# Antibody Fv substitutions against a DUF3168 domain-containing protein

Target, a DUF3168 domain-containing protein: MVEKTIKDYLQTSLGIPVRLEEEDNLGNEYVLIEKTGSGAEDHIKRATLAIQSYSMSLYGAAELNERVKEAMEKCIELDDICRCDLNSDYNYTDTSRKKYRYQAVFDIVHY

Starting Fv, with heavy (HC) and light (LC) chains each numbered sequentially: VH: QVQLQQSGAELVKPGASVKLSCKASGYTFTLAAIYWVKQRPGQGLEWIGEILPYNDRTNFNEKFKSKATLTVDKSSSTAYMQLSSLTSEDSAVYYCTRGYNLAYWGQGTLVTVSA VL: DIQMTQSPASLSVSVGETVTITCRASENINDDLAWYQQKQGKSPQLLVYAADTLADGVPSRFSGSGSGTQYSLKINSLQSEDFGSYYCQHYYLPPMTFGGGTKLEIK

This is the structural model for those sequences.
């Protein structure tokens, strides 16, 4: 599962909790990865990952998002990753939970 | 290549303090936490705590919370651990490692507390 | 805090044998589990991370497995250079505790 590969990579790169689903007690700074789409063509797999950066402030979420983008620029060095392209990123504050959040969306081509 | 270079051995008296250093190179220092680990002679490994250089946030094993102080200097890519009120129980090798990816360990710093 | 229970505490085995070392976490750690080898007087060296991923340069006779709370390190066809101490560690949530260690002696 490519989302697990990216989770492990980001967690080791950022040194903070990275998860595939929301959990209690993740602390003040963490990253959540959601696979929002996937497909396959000619035996090559594609995935779209929404990577959400949570922090105690909007500035903190934006800075964590920058660290995520920097780390993701190098994820093609992983054995199974062929391409990793930033699609978009934006302020995605969770008003229902009153949590500051940025979202970066990546298009991944993998085996 | 990623390296963590630690300061040299320390011989110190009970009641004193010591400040150990861990200089990181080969990666972006602010991206990953630095862990500190204690190993007494013939004993296992104990996780002391971590510091994230990005924002100076720390977490400690409760056992070490009053013993250790963790800091960083981003301009020199160096993490520090100060150990206070030293006793013979603090005589150990102290390692630094890169958090969540523990492939990269410093060489260790021997601290000997001797009356 | 998450406790790591590692067994056995020590083993004495011959070259060519197969060894399994186990770690039990007191709660689910979602495969955030590492195995280390430590030779006398040296820093620990990473063997396995993410429960089952072999670190670069580690011989294929080493393998990790498990999930949830139960994890194992297997060493096939032991070599004389494999003696030393072995530790598991979780890195799921602070504190990132270690197992008590396994001393592997080769005869």
């Amino acid at each position: 599962m490519v989302e697990k590969t990216i989770k492990d990579y980001l967690q080791t790169s950022l040194g903070i909790p990275v998860r595939l689903e929301e959990e209690d007690n993740l602390g003040n700074e963490y990253v959540l990865i959601e696979k929002t789409g996937s497909g396959a063509e000619d035996h090559i797999k594609r995935a779209t990952l929404a990577i959400q950066s949570y922090s105690m402030s909007l500035y903190g979420a934006a800075e964590l998002n920058e660290r995520v983008k920097e780390a993701m620029e190098k994820c093609i060095e992983l054995d199974d990753i062929c391409r990793c392209d930033l699609n978009s990123d934006y302020n995605y504050t969770d008003t229902s939970r009153k949590k500051y959040r940025y979202q970066a969306v990546f298009d991944i081509v993998h085996y | 290549q990623v390296q963590l270079q630690q300061s040299g051995a320390e011989l110190v008296k009970p009641g004193a303090s010591v400040k150990l250093s861990c200089k990181a190179s080969g990666y972006t220092f602010t991206l990953a936490a630095i862990y500190w680990v204690k190993q007494r002679p013939g004993q296992g490994l104990e996780w002391i705590g971590e510091i994230l250089p990005y924002n100076d946030r720390t977490n400690f094993n409760e056992k070490f919370k009053s013993k250790a102080t963790l800091t960083v200097d981003k301009s020199s890519s160096t993490a520090y651990m100060q150990l206070s009120s030293l006793t013979s129980e603090d005589s150990a090798v102290y390692y630094c490692t890169r958090g969540y990816n523990l492939a990269y360990w410093g060489q260790g710093t021997l601290v000997t507390v001797s009356a | 805090d998450i406790q790591m229970t590692q067994s056995p505490a020590s083993l004495s085995v011959s070259v060519g044998e197969t060894v399994t070392i186990t770690c039990r976490a007191s709660e689910n750690i979602n495969d955030d589990l590492a195995w280390y080898q430590q030779k006398q007087g040296k820093s620990p060296q990473l063997l396995v991370y993410a429960a089952d991923t072999l670190a670069d340069g580690v011989p294929s006779r080493f393998s990790g497995s498990g999930s949830g709370t139960q994890y194992s390190l297997k060493i096939n066809s032991l070599q004389s250079e494999d003696f030393g101490s072995y530790y598991c560690q979780h890195y799921y949530l602070p504190p990132m505790t270690f197992g008590g260690g396994t001393k592997l002696e080769i005869k």

Nothing here is measured; every structure and every effect on binding is a computed prediction.

## Step 1: HC p.Tyr100His

The HC p.Tyr100His variant will presumably bind more weakly than the baseline, which is the starting Fv. Tyr100, in CDR-H3, rests against target Gln11, Gly15 and Ile16. Histidine is smaller and more polar, so it may cover that surface less well, but the variant cannot be placed reliably enough to check. Tyrosine stays.

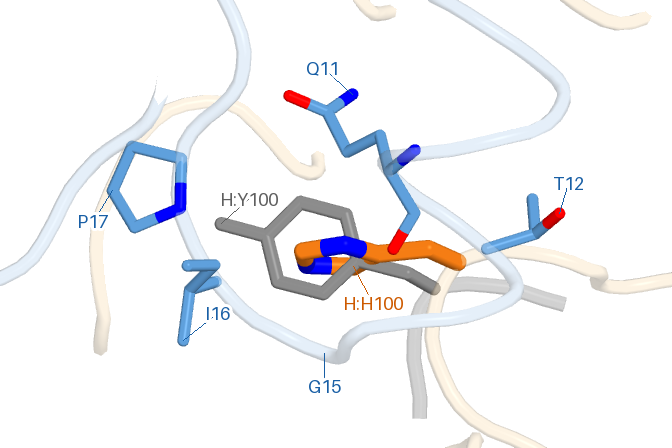
HC p.Tyr100His near target Gln11, Gly15 and Ile16, with the old side chain gray, the new one orange and target residues blue. Only one of the repeated predictions is pictured each time, with dashes for its possible hydrogen bonds; only those that persist from model to model count as bonds in the text.

## Step 2: HC p.Leu52Ile + HC p.Asn55Asp

One would expect this variant to bind far more tightly than the baseline. In CDR-H2, Leu52 only grazes the target, whereas Ile52 settles against target Gly15. Asn55 hydrogen-bonds to target Glu29, while Asp55 makes no lasting contact, perhaps because the two acids repel.

The whole pose also shifts. HC Leu31 leaves target Arg67 for Tyr9 and Glu77, HC Thr28 gains a hydrogen bond to Glu77, and HC Tyr54 lets go of target Glu63. The new seating may explain the gain, though neither substitution can be credited alone. Both enter the baseline.

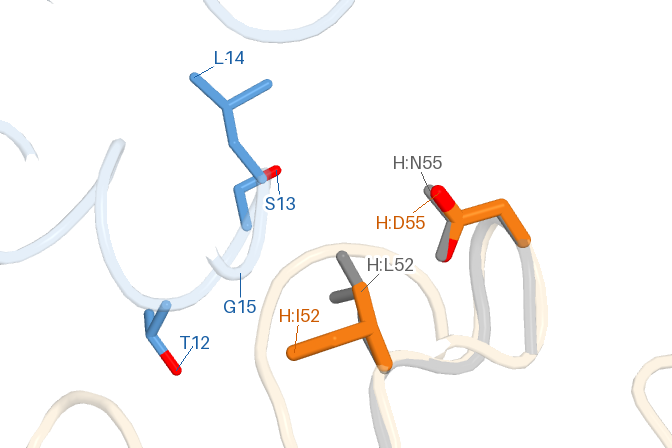
HC p.Leu52Ile + HC p.Asn55Asp near target Leu14 and Gly15, with the old binder laid onto the new pose.

## Step 3: HC p.Ala33Thr + LC p.Asp56Pro

For the modelled interaction, this pair is strongly unfavorable. HC Ala33, in CDR-H1, hydrogen-bonds through its backbone to target Thr12, an approach that a branched threonine might crowd. LC Asp56, in CDR-L2, lies near target Asp79, so proline removes a like charge but also constrains the loop. No trustworthy pose emerges to show which matters, and both are dropped.

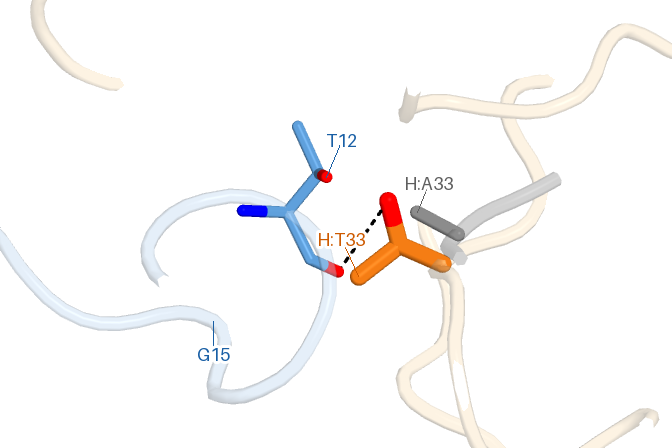
HC p.Ala33Thr beside target Thr12 and Gly15.

## Step 4: HC p.Gly99Thr

If the binder acquires HC p.Gly99Thr, the complex is predicted to be much less stable. Gly99, in CDR-H3, only brushes target Thr12, and the threonine variant has no dependable pose. There may be no room for a side chain, or the loop may need backbone angles that glycine adopts most easily. Glycine stays.

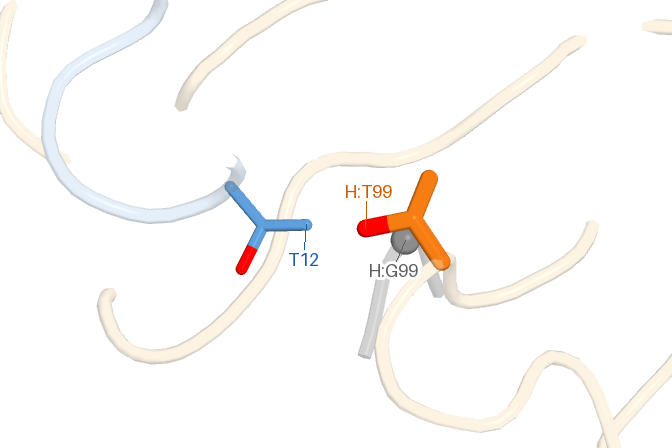
HC p.Gly99Thr next to target Thr12.

## Step 5: HC p.Tyr100Arg

HC p.Tyr100Arg is computed to be a large regression from the baseline. Since the pose shift, Tyr100 lies against target Asp8, Tyr9, Thr12 and Leu78. Arginine could in principle pair with Asp8, but a flexible, charged chain is probably a poor replacement for a ring on this partly nonpolar patch. The variant's placement is uncertain, and it is discarded.

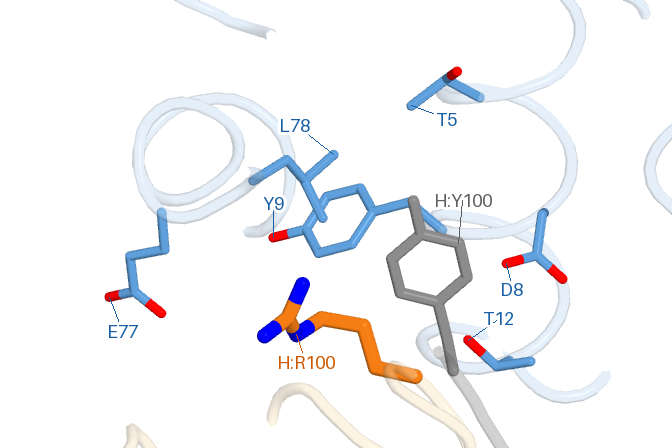
HC p.Tyr100Arg among target Asp8, Tyr9, Thr12 and Leu78.

## Step 6: HC p.Asn59His + HC p.Tyr100Gly + LC p.Asp32Asn

In the prediction, this variant looks like a much worse binder than the baseline. HC position 59, in CDR-H2, skims target Gly15 with either residue. HC Gly100 trades the ring's packing for a backbone hydrogen bond to target Thr12. In CDR-L1, Asn32 escapes the like charge of target Asp8 but reduces the salt bridge with Lys7 to a hydrogen bond.

HC Arg98 gains a salt bridge to target Glu77, while HC Thr28 and Leu31 lose their hold on that residue. The missing ring is a plausible cause, though it is not isolated. None of these substitutions is kept.

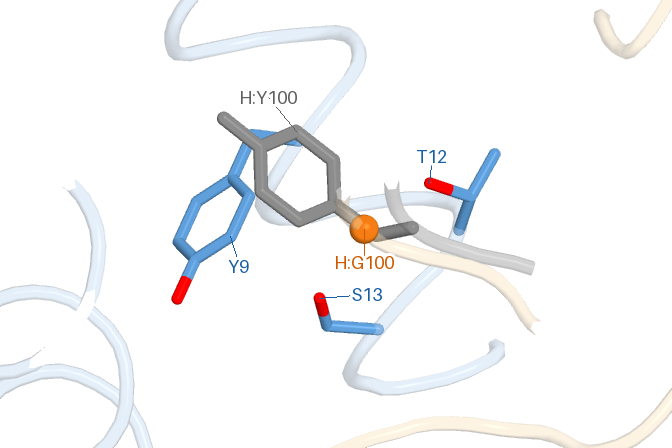
HC p.Tyr100Gly near target Tyr9, Thr12 and Ser13, with the old binder laid onto the new pose.

## Step 7: HC p.Thr30Leu + HC p.Leu31Ile

This variant will presumably bind about as well as the baseline. In CDR-H1, Thr30 is at the edge of the interface and Leu30 makes no consistent contact. Ile31 keeps the packing against target Tyr9, swaps Glu77 for Lys74 and adds a backbone hydrogen bond to Ser13. One hydrophobic side chain seems to stand in for the other, and the baseline is unchanged.

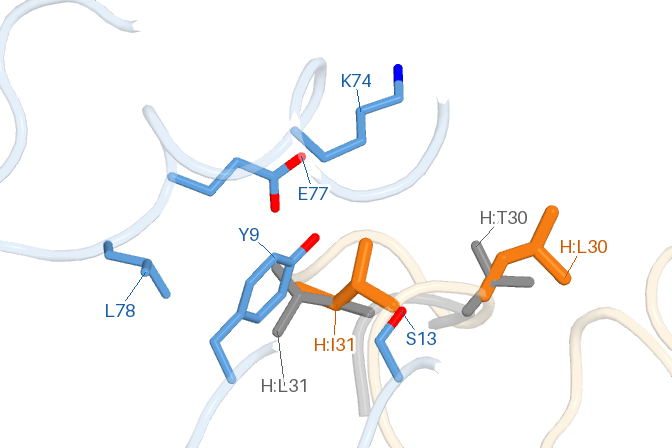
HC p.Thr30Leu + HC p.Leu31Ile near target Tyr9, Ser13, Lys74 and Glu77.

## Step 8: HC p.Ala32Phe

One would expect HC p.Ala32Phe to bind more tightly than the baseline. Ala32, in CDR-H1, scarcely reaches target Thr12, while phenylalanine extends to Tyr9 and Leu78, probably burying nonpolar surface that a methyl group leaves open. HC Ala33 also gains packing against target Thr12, and HC Asn59 a hydrogen bond to the backbone of target Gly15. Phe32 joins the baseline.

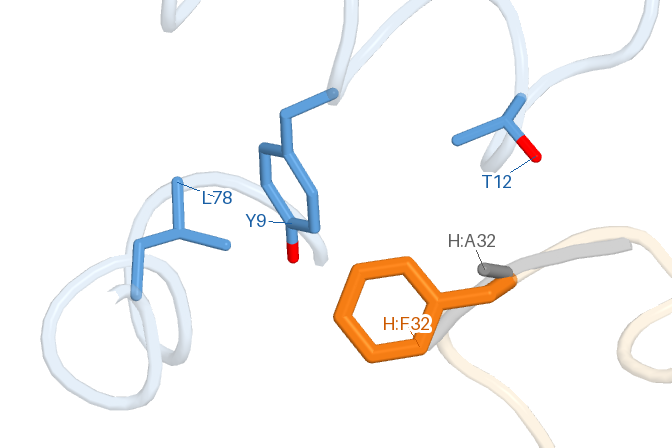
HC p.Ala32Phe with target Tyr9, Thr12 and Leu78.

## Step 9: LC p.Thr53Ser

LC p.Thr53Ser has essentially no predicted effect on binding. Neither residue at this CDR-L2 position stays in contact with the target, so losing a methyl group changes little. The baseline keeps threonine.

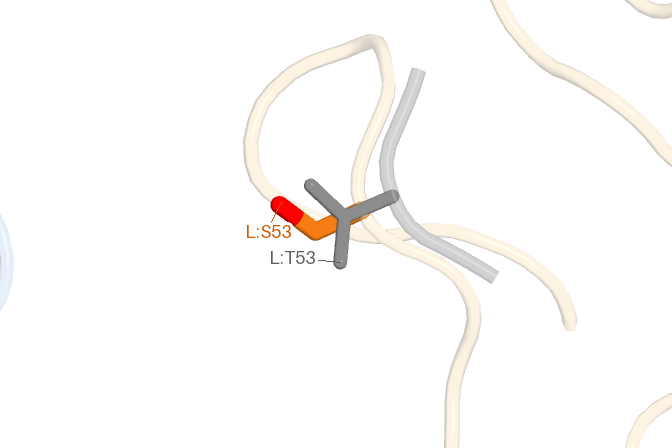
LC p.Thr53Ser, with no target residue close enough to draw.

## Step 10: HC p.Thr30Ile

With HC p.Thr30Ile, the modelled complex is about as stable as before. Both side chains make only glancing contact with target Arg67, so the extra hydrophobic surface apparently has little to bury against. Threonine stays.

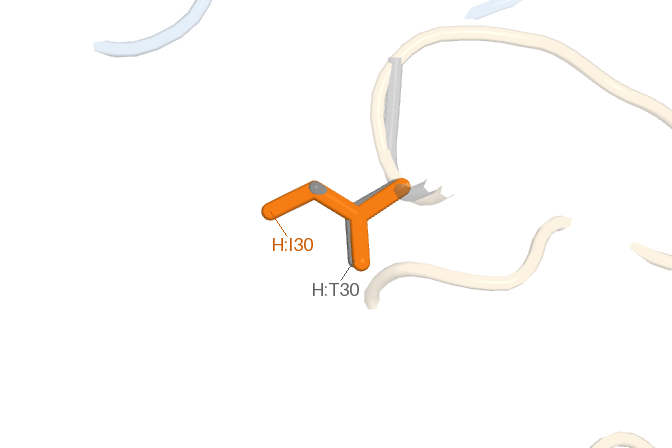
HC p.Thr30Ile, with no target residue near enough to be shown.

## Step 11: HC p.Leu31Asn + HC p.Ala33Leu

This pair comes out as a large predicted regression from the baseline. Asn31 keeps leucine's contacts with target Ser13 and Lys74, loses Glu77, and both touches and hydrogen-bonds to Tyr9. Leu33 keeps the backbone-to-backbone bond with target Thr12 but loses its other hydrogen bond there.

In CDR-H2, Arg57 loses its packing against target Gly15 and Ile16, and Asn59 its bond to Gly15. Bulk at 33 may push that loop away, or burying a polar group at 31 may be costly. Neither is kept.

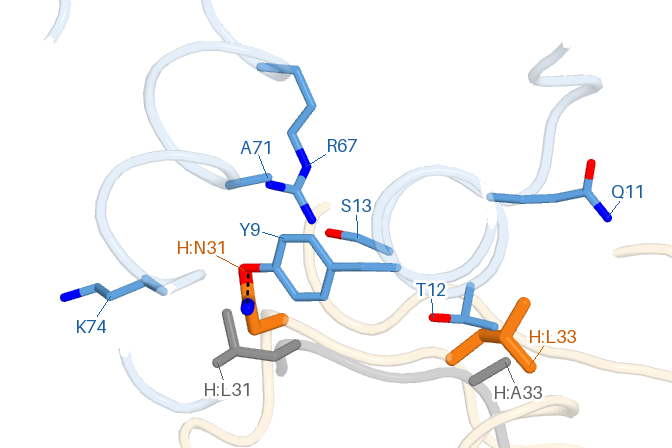
HC p.Leu31Asn + HC p.Ala33Leu near target Tyr9, Thr12, Ser13 and Lys74.

## Step 12: HC p.Arg57Ile + HC p.Tyr100Ser

This variant looks, by computation, like a far worse binder than the baseline. Arg57 hydrogen-bonds to the backbone of target Leu14, lies along Gly15 and Ile16, and forms a salt bridge with Glu29. Ile57 merely grazes Leu14. Ser100 retains only target Thr12 from the tyrosine's patch. Both positions give up substantial contact, so the blame cannot be divided, and both substitutions are dropped.

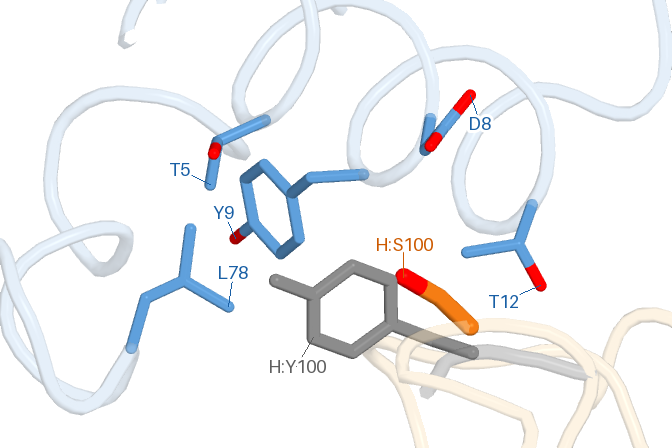
HC p.Tyr100Ser facing target Asp8, Tyr9, Thr12 and Leu78.

## Step 13: HC p.Thr28Tyr

HC p.Thr28Tyr will presumably bind on par with the baseline. Thr28, in CDR-H1, hydrogen-bonds to target Glu77, and tyrosine leans against the same residue instead. The exchange appears roughly even, and threonine stays.

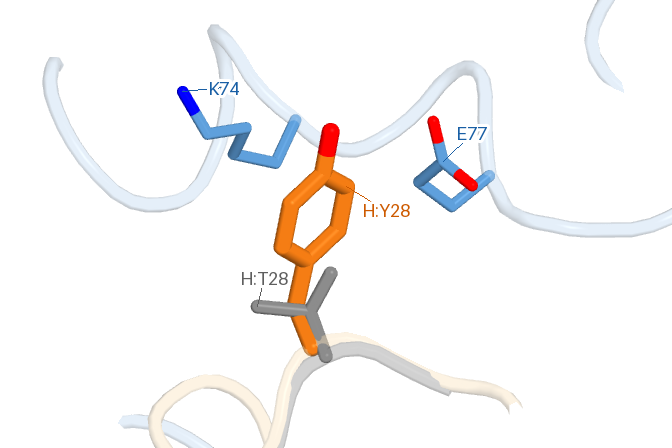
HC p.Thr28Tyr beside target Lys74 and Glu77.

## Step 14: LC p.Asn30Ala + LC p.Asp31Ser + LC p.Tyr92Pro

One would expect this variant to bind far more weakly than the baseline. In CDR-L1, Ala30 loses the backbone hydrogen bond that Asn30 makes to target Lys4, and position 31 remains marginal. In CDR-L3, Tyr92 rests against target Arg19 and hydrogen-bonds to it through the backbone, as well as bonding to Glu23. Proline, with neither a hydroxyl nor a backbone NH, contacts only target Gln11.

Losing the tyrosine is the likeliest explanation, but it is not tested alone, and CDR-H2 contacts slip too. The baseline stands.

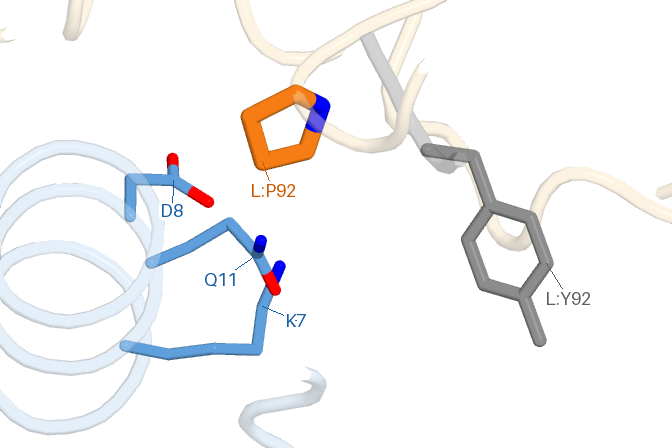
LC p.Tyr92Pro near target Lys7, Asp8 and Gln11, with the old binder laid onto the new pose.

## Step 15: HC p.Leu31Ser + HC p.Tyr100Thr + LC p.Tyr91Lys

For predicted binding, this combination is strongly unfavorable. HC Ser31 keeps target Ser13 and Lys74 but loses Glu77. HC Thr100 only skims the patch that tyrosine covers and misses target Leu78. LC Lys91, in CDR-L3, preserves the backbone hydrogen bond to target Gln11. A new salt bridge from LC Asp31 to target Lys4 apparently cannot offset the lost packing. Nothing is carried forward.

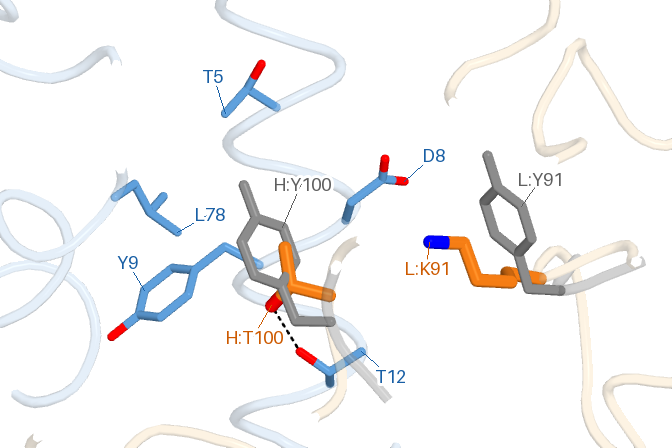
HC p.Tyr100Thr + LC p.Tyr91Lys, with target Asp8, Tyr9, Thr12 and Leu78.

## Step 16: LC p.Asp32Glu

If the binder takes on LC p.Asp32Glu, the complex is expected to be much less stable. Glutamate keeps the salt bridge to target Lys7, remains near Asp8 and even adds a hydrogen bond to Gln11, while HC Ala33 loses a hydrogen bond to target Thr12. These contacts do not explain so large a drop, although the longer side chain might fit poorly. Aspartate stays.

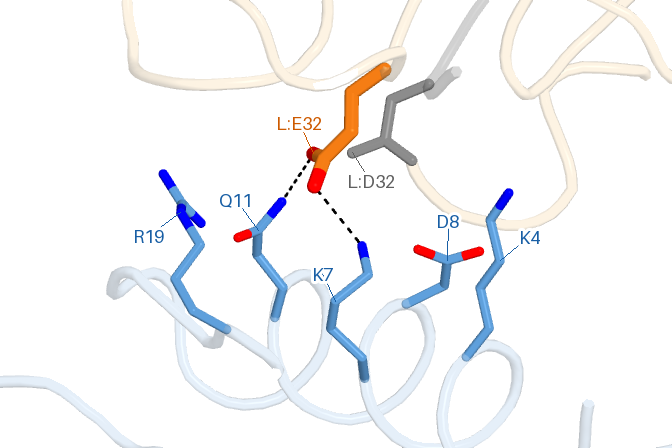
LC p.Asp32Glu among target Lys7, Asp8 and Gln11.

## Step 17: HC p.Arg57Lys

HC p.Arg57Lys amounts to no real predicted change from the baseline. Lysine still lies against target Gly15 but gives up Leu14, Ile16 and the Glu29 salt bridge. That suggests these particular contacts are worth little, provided a long, basic side chain remains. The baseline keeps arginine.

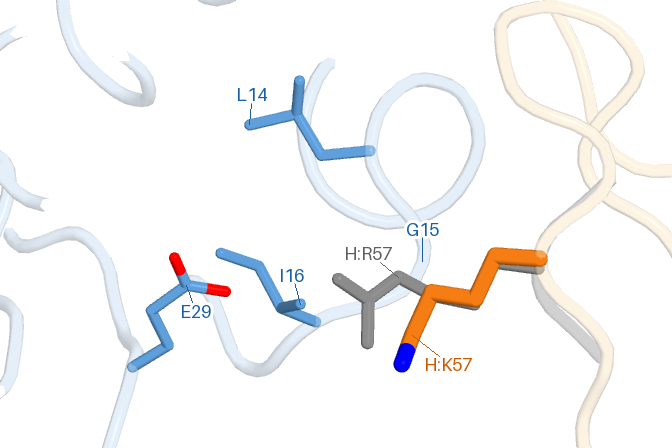
HC p.Arg57Lys near target Leu14, Gly15, Ile16 and Glu29.

## Step 18: HC p.Leu31Met + HC p.Phe32Ile + LC p.Leu93Phe

As modelled, this variant looks like a better binder than the baseline. HC Met31 keeps target Ser13 and Lys74 and exchanges Glu77 for Tyr9, Glu70 and Ala71, as a long, flexible hydrophobic chain might when settling between helices. HC Ile32 holds target Tyr9 but no longer reaches Leu78. LC position 93, in CDR-L3, only brushes target Arg19 before and after.

HC Thr28 gains contact with target Lys74 and a backbone hydrogen bond to Glu77, while HC Ala33, Ile52 and Arg57 shed some contacts. Methionine's wider reach is a plausible source of the gain, but no variant isolates it. All three substitutions are kept.

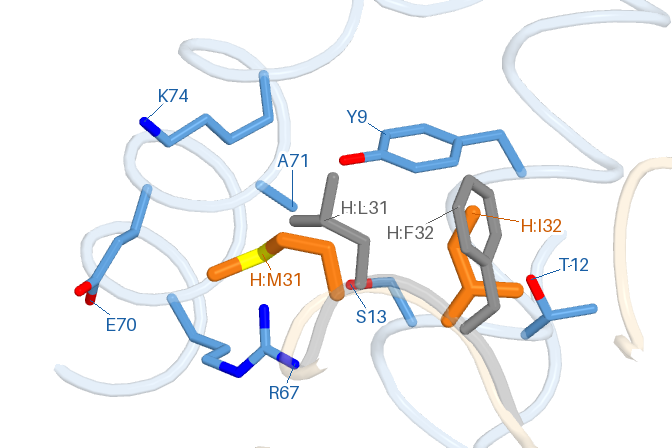
HC p.Leu31Met + HC p.Phe32Ile near target Tyr9, Glu70, Ala71 and Lys74.

## The resulting Fv

The best design overall comes from step 18: VH: QVQLQQSGAELVKPGASVKLSCKASGYTFTMIAIYWVKQRPGQGLEWIGEIIPYDDRTNFNEKFKSKATLTVDKSSSTAYMQLSSLTSEDSAVYYCTRGYNLAYWGQGTLVTVSA VL: DIQMTQSPASLSVSVGETVTITCRASENINDDLAWYQQKQGKSPQLLVYAADTLADGVPSRFSGSGSGTQYSLKINSLQSEDFGSYYCQHYYFPPMTFGGGTKLEIK

Relative to the start, it carries HC p.Leu31Met + HC p.Ala32Ile + HC p.Leu52Ile + HC p.Asn55Asp + LC p.Leu93Phe. It is predicted to bind far better, with a confidently modelled interface.

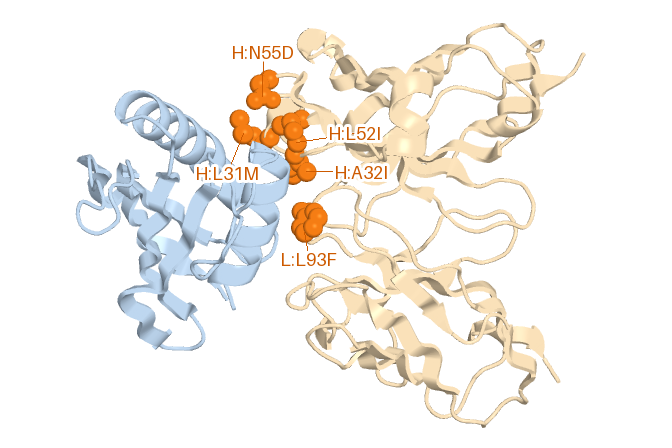
The whole final complex, with the target pale blue, the binder pale orange and side chains that differ from the start as orange spheres.

## What this target wants from a binder

The predictions favor hydrophobic coverage of the helical surface around target Tyr9. That means tyrosine at HC 100 over Asp8, Tyr9, Thr12 and Leu78, a side chain such as phenylalanine or isoleucine at HC 32, and methionine, leucine or isoleucine at HC 31 toward Lys74. Every variant replacing HC Tyr100 fares worse, as do the combinations with a small polar residue at HC 31.

Near target Thr12, they favor staying small, with glycine at HC 99 and, on less direct evidence, alanine at HC 33. In CDR-H2, they favor Ile52 paired with Asp55, and either arginine or lysine at 57 along target Gly15. On the light chain, the preferred residues are Asp32 opposite target Lys7, where even glutamate is best avoided, and probably Tyr92 at Arg19 and Glu23.

HC 28, HC 30 and LC 53 tolerate the substitutions tried but offer no predicted gain. Avoid trading core packing for an extra hydrogen bond or salt bridge, since several variants gain one and are still predicted to bind much more weakly.